Biochemist: The target is pyridoxamine 5'-phosphate oxidase from Actinophytocola, with this sequence: MRGGPRRLAELTRPESLRLLDQVLIGRIVYTVRALPVITPVCHLVDDGTVVVRTHVGSDCAGAVVAYHADRIEDDRRTGWSVTVTGVARRVLDPAELVGYEQRLTPLVGAPSVDTIRIYPEIVTGYRLVDGSDRR

The starting antibody Fv, numbered sequentially along each chain, is: VH: QVQLVQSGAEVKKPGASVKVSCKAFGYTFTSYYIHWVRQAPGQGLEWVGWINPNNGSTNYAQKFQGRVTMTRDTSISTAYMELSRLRSDDTAVYYCARGNYGPYFFDIWGQGTMVTVSS VL: DIQMTQSPSSVSASVGDRVTIACRASESVGLFVNWYQQRPGKAPQLLIYAGSFRQSGVPSRFSGSGSGTDFTLTINSLQPEDFATYYCQQDNSYPFTFGGGTKLEIK

Structural biologist: All the structures and binding effects here are predictions from modelled interfaces, not measurements.

Biochemist: How does VL F32L alter the interaction with the target?

Structural biologist: The predicted interaction is essentially unaltered, so the starting design remains our template. In CDR-L1, the phenylalanine lies against target G62, V87 and R89, while the smaller leucine reaches only G62. VL L31 gains a backbone-to-backbone hydrogen bond with target G62, but VL D91 loses its backbone hydrogen bond to target R89. These changes may cancel out.

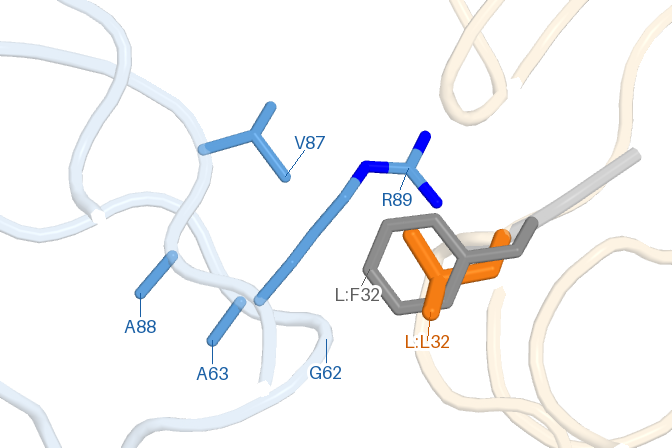
VL F32L near target G62, V87 and R89, with the old side chain in gray, the new one in orange and target residues in blue. Each close-up shows one of several predicted models, with close polar atoms joined by dashes; the text follows the consensus of the predictions, so the two can differ.

Biochemist: Is VH Y101F + VL Y49N good or bad news for binding?

Structural biologist: Bad news: predicted binding weakens. Both tyrosines, one in CDR-H3 and one in the VL framework, touch and hydrogen-bond to target E121, and VH Y101 also contacts target Y119. The mutant has no reliable pose, so I can only infer that disturbing both partners of that carboxylate is costly.

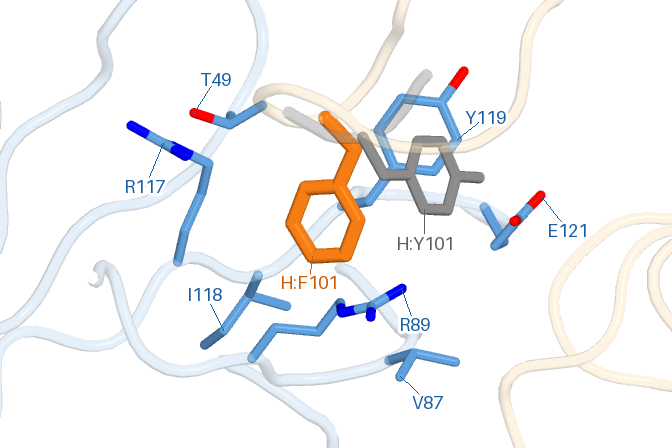
VH Y101F with target T49, Y119 and E121.

Biochemist: Does VH G102F bind more poorly than the template, or more strongly?

Structural biologist: Far more poorly, by prediction. This CDR-H3 glycine just grazes target Y119, and the mutant cannot be placed with confidence. There may be no room for a ring, or the loop may need a backbone shape that glycine adopts easily.

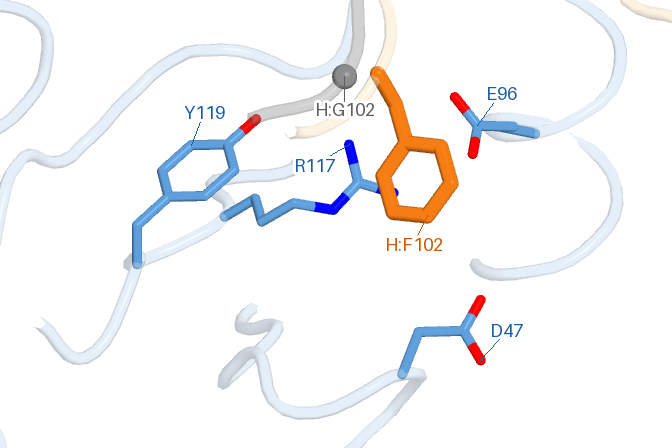
VH G102F with target D47, E96, R117 and Y119.

Biochemist: What does VL G30K + VL Y94L do to the interaction?

Structural biologist: It enhances the predicted interaction, and this mutant becomes the template. The CDR-L1 glycine has no stable contact, whereas lysine reaches target G62, despite the like charge of target R90 nearby. In CDR-L3, the tyrosine only brushes target L92, and leucine finds no lasting partner. Elsewhere, VH Y104 now meets target L92 and VL L31 meets target G62. The broader packing may explain the gain, but I cannot credit either substitution alone.

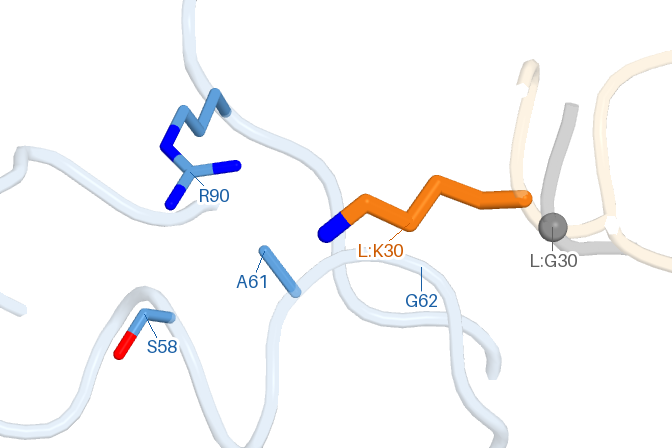
VL G30K with target A61, G62 and R90.

Biochemist: What is the news for VH G102Y + VL F96I?

Structural biologist: Very bad: predicted binding is far weaker, with no trustworthy pose. In the template, VH G102 skims target Y119, and VL F96 in CDR-L3 rests on target L92. Losing that ring may matter, but a second setback with an aromatic at VH 102 suggests that the position tolerates bulk poorly.

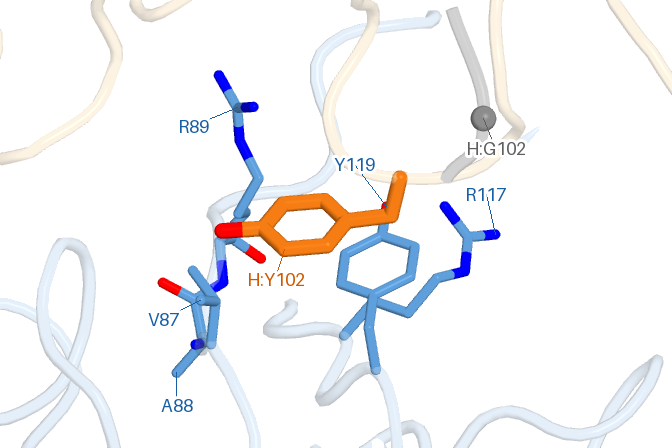
VH G102Y, laid onto the template's pose, with target R89, R117 and Y119.

Biochemist: Is VL K30N a weaker or a stronger binder than the template?

Structural biologist: Predicted binding is comparable, and lysine stays. Asparagine still touches target G62 and removes the like charge near target R90, but VL L31 loses contact with target G62, as does VL F53 with target V64. A positive charge seems dispensable here in this template.

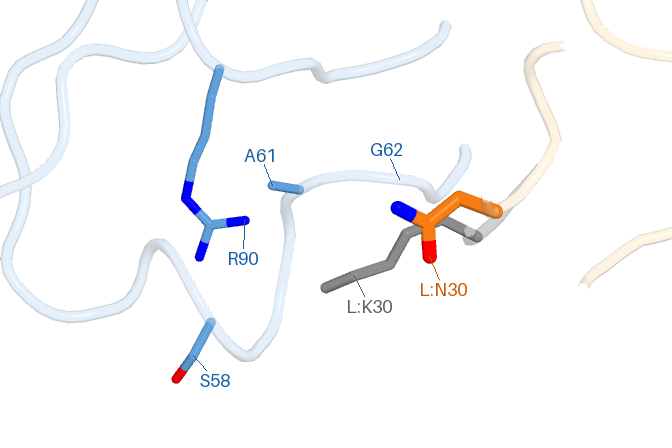
VL K30N with target A61, G62 and R90.

Biochemist: How does VL F32L alter the interaction on the present template?

Structural biologist: The predicted interaction is greatly enhanced, making this the new template. Leucine gives up target V87 but keeps both G62 and R89. VL L31 trades its packing against target G62 for a backbone-to-backbone hydrogen bond, and VL D91 again loses its backbone bond to target R89. This time, VL K30 also gains a hydrogen bond to the backbone of target A61 and is no longer close to R90.

The smaller side chain plausibly lets CDR-L1 settle where the lysine is useful. A substitution that is neutral in the starting design pays off once VL G30K + VL Y94L is present.

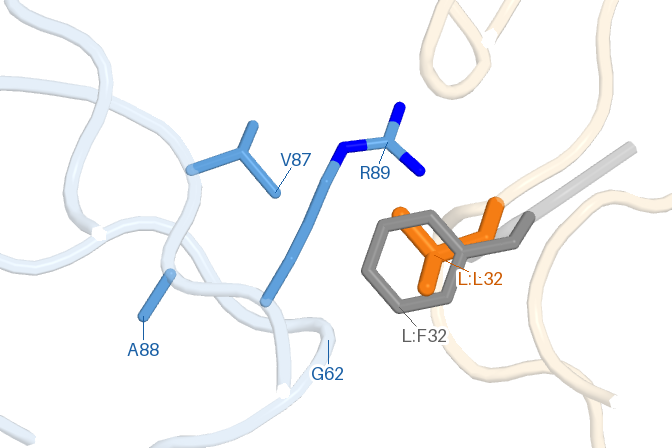
VL F32L with target G62, V87 and R89.

Biochemist: Is VH Y101I + VL F53H good or bad news?

Structural biologist: Neither, as predicted binding is about level, and the template stands. Isoleucine still leans on target Y119 but loses the tyrosine's backbone hydrogen bond to it, along with the contacts to target E121. VL Y49 loses its hydrogen bond to that glutamate too. In CDR-L2, histidine replaces the phenylalanine's contact with target V87 with a hydrogen bond to target E121, which may compensate.

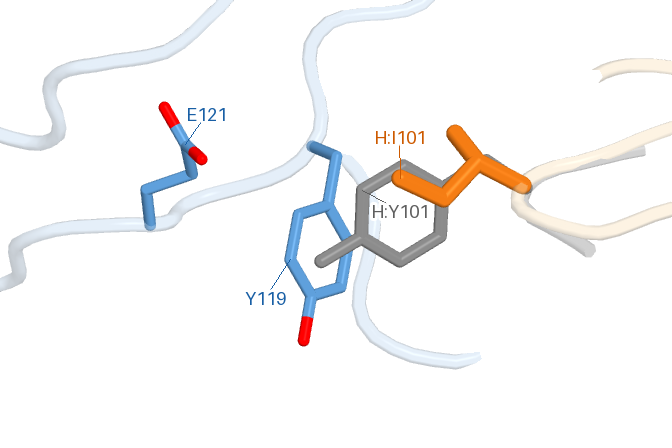
VH Y101I with target Y119 and E121.

Biochemist: Tell me how VH Y104D + VL L31I changes the interaction.

Structural biologist: It is predicted to strengthen, and both substitutions join the template. The CDR-H3 tyrosine lies against target R89, L92 and Y119 and hydrogen-bonds to the backbone of R90. Aspartate covers less surface, but stays against target R89, forms a salt bridge with it and hydrogen-bonds to target Y119.

At VL 31, isoleucine retains the backbone bond to target G62 and the contact with A63, while adding packing against target G62 and V87. Charge pairing and a closer hydrophobic fit could each contribute, apparently outweighing the loss of VH Y101's contacts with target E121.

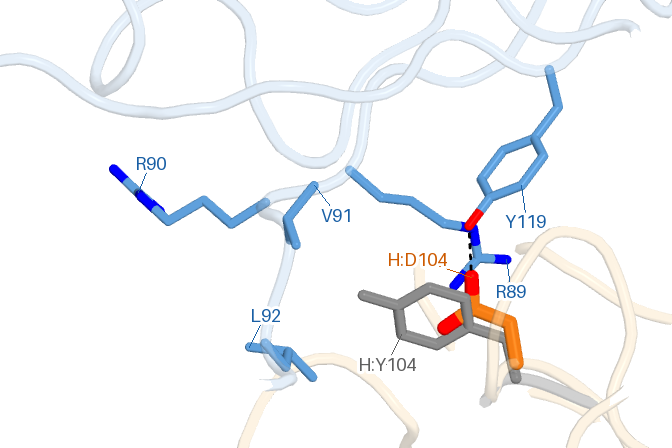
VH Y104D with target R89, R90, L92 and Y119.

Biochemist: Does VL K30R + VL D91Q bind less well than that template, or better?

Structural biologist: Less well, the prediction says. Arginine extends the lysine's hydrogen bonding from the backbone of target A61 to those of S58 and D59, and VL A50 gains contact with target V87. But glutamine in CDR-L3 replaces a salt bridge to target R89 with a backbone hydrogen bond. I suspect the lost charge pair outweighs the additions, though the two substitutions are not separated.

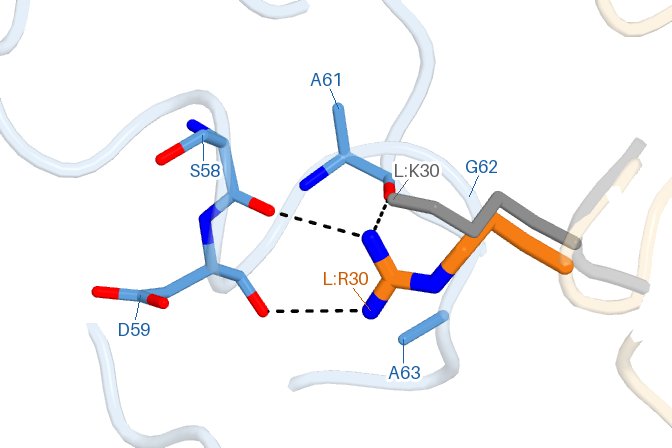
VL K30R with target S58, D59, A61 and G62.

Biochemist: What sort of news is VH Y101D + VH P103L?

Structural biologist: Bad news for predicted binding. The tyrosine packs against target T49 and Y119, with a backbone hydrogen bond to the latter, whereas aspartate makes only glancing contact with those two and R117. At VH 103, a faint contact with target R117 gives way to one with Y119. Lost aromatic packing could be responsible, as could a looser CDR-H3 without its proline.

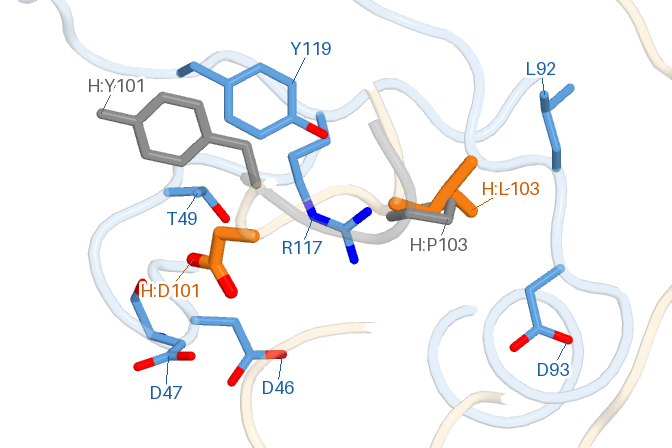
VH Y101D + VH P103L with target D47, T49, R117 and Y119.

Biochemist: How does VH Y33N affect the interaction?

Structural biologist: The predicted interaction is diminished. This CDR-H1 tyrosine both packs against and hydrogen-bonds to target D93 and E96. Asparagine holds neither, probably because it is too short. VH N52 gains a hydrogen bond to target D93, and VH Y101 picks up target D47 and R117, but these apparently fail to make up the loss.

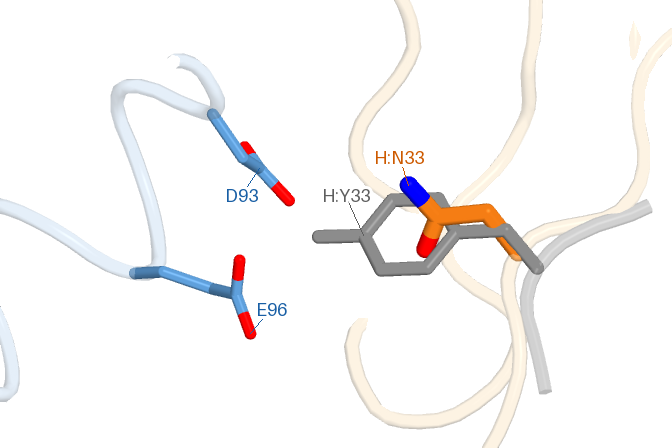
VH Y33N with target D93 and E96.

Biochemist: Is VL I31D + VL F53Y good or bad for binding?

Structural biologist: Very bad, by prediction. In the template, the isoleucine sits against target G62, A63 and V87, and the phenylalanine against target V64, V87 and E121. The mutant's pose is too uncertain to read contacts from. Burying a carboxylate on this largely nonpolar patch is a likely penalty, although the added hydroxyl may also interfere.

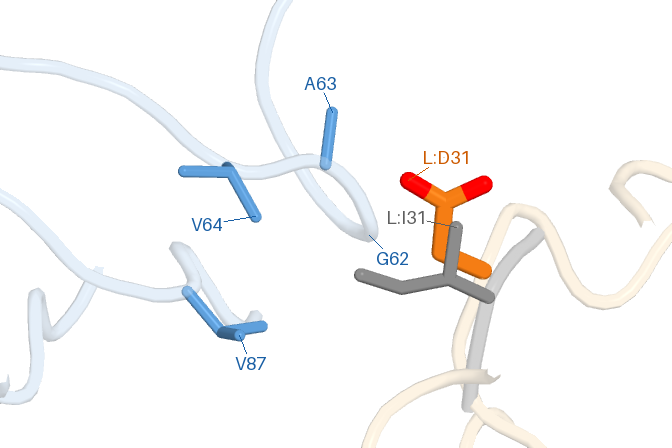
VL I31D with target G62, A63, V64 and V87.

Biochemist: Would VH S31H + VH N52I bind more weakly or more tightly than the template?

Structural biologist: It is expected to bind more weakly. The CDR-H1 serine hardly reaches target D47, and the CDR-H2 asparagine hardly reaches target D93. Histidine now packs against target D47, and isoleucine against target D93 and E96. However, VH Y33 loses its hydrogen bond and packing with target D93, and VH W50 loses target L92. The isoleucine may crowd better partners away from an acidic patch to which its side chain offers no hydrogen bond.

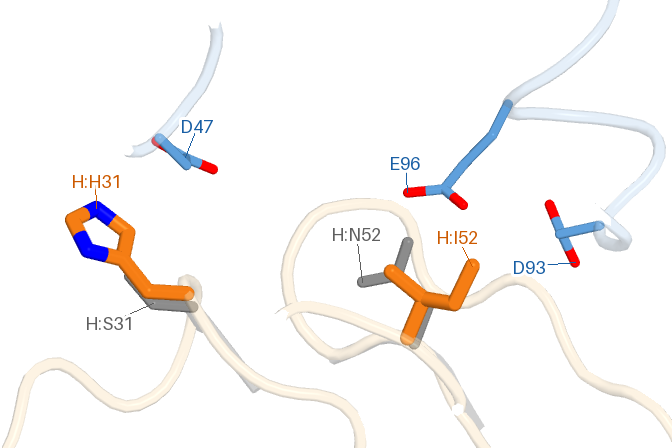
VH S31H + VH N52I with target D47, D93 and E96.

Biochemist: What happens to the interaction with VL K30L + VL N92L?

Structural biologist: It is predicted to be sharply diminished. Leucine at VL 30 still touches target G62 but cannot supply the lysine's hydrogen bond to the backbone of target A61. At VL 92, in CDR-L3, old and new residues alike only graze target L92. The lost bond may contribute, but the contacts do not explain so large a drop.

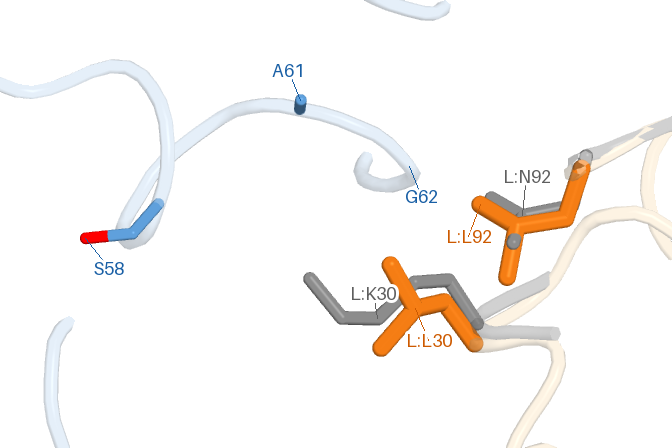
VL K30L + VL N92L with target S58, A61 and G62.

Biochemist: Is VH N55Y good or bad news?

Structural biologist: Neither: predicted binding is similar, so the template is kept. The CDR-H2 asparagine scarcely meets target A95, while tyrosine lies against target A95 and E96, and VH N52 gains a hydrogen bond to target D93. The contacts do not show why these additions bring no clear benefit.

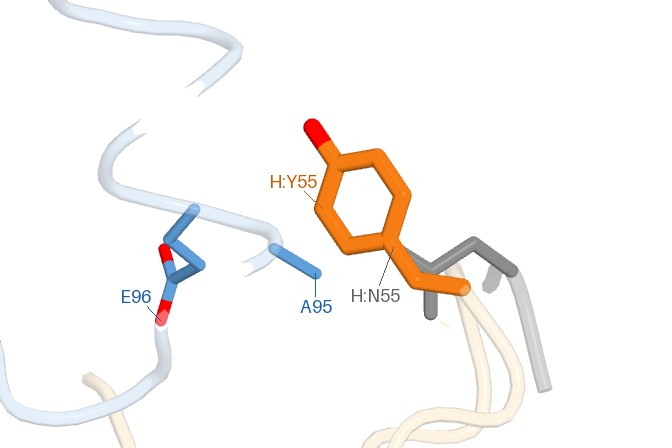
VH N55Y with target A95 and E96.

Biochemist: Which design comes out best overall?

Structural biologist: The one carrying VH Y104D + VL G30K + VL L31I + VL F32L + VL Y94L. It has a confidently modelled interface and is predicted to bind far better than the starting design. Its sequence is: VH: QVQLVQSGAEVKKPGASVKVSCKAFGYTFTSYYIHWVRQAPGQGLEWVGWINPNNGSTNYAQKFQGRVTMTRDTSISTAYMELSRLRSDDTAVYYCARGNYGPDFFDIWGQGTMVTVSS VL: DIQMTQSPSSVSASVGDRVTIACRASESVKILVNWYQQRPGKAPQLLIYAGSFRQSGVPSRFSGSGSGTDFTLTINSLQPEDFATYYCQQDNSLPFTFGGGTKLEIK

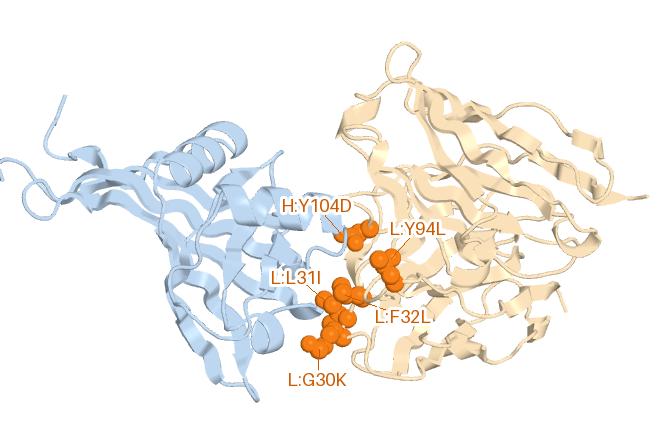
The whole final complex, with the target in pale blue, the binder in pale orange and the side chains that differ from the start as orange spheres.

Biochemist: So what does this target want from a binder?

Structural biologist: The predictions favor a CDR-L1 fitted closely to target A61, G62, A63 and V87, with a hydrogen-bond donor such as lysine at VL 30 and aliphatic side chains at VL 31 and 32. They also favor carboxylates at VH 104 and VL 91, both paired with target R89.

Aromatics carry much of the rest. VH Y33 hydrogen-bonds to target D93 and E96, helped at D93 by VH S57, while VH W50, VL F96 and VL L94 gather around target L92. VH Y101 covers target T49 and Y119, VL F53 covers target V64 and V87, and VL Y49 gives target E121 a hydrogen-bond partner.

The predictions argue against large rings at VH 102 and against shortening VH Y33 to asparagine. Less certainly, because the evidence comes from paired substitutions, they discourage aspartate at VL 31 or VH 101, aliphatic replacements at VL 30 or VH 52, neutralizing VL D91, and leaving target E121 without a hydrogen-bond donor. They favor added contacts mainly when the charge pairing at target R89 and the hydrogen bonds to target D93 and E96 survive.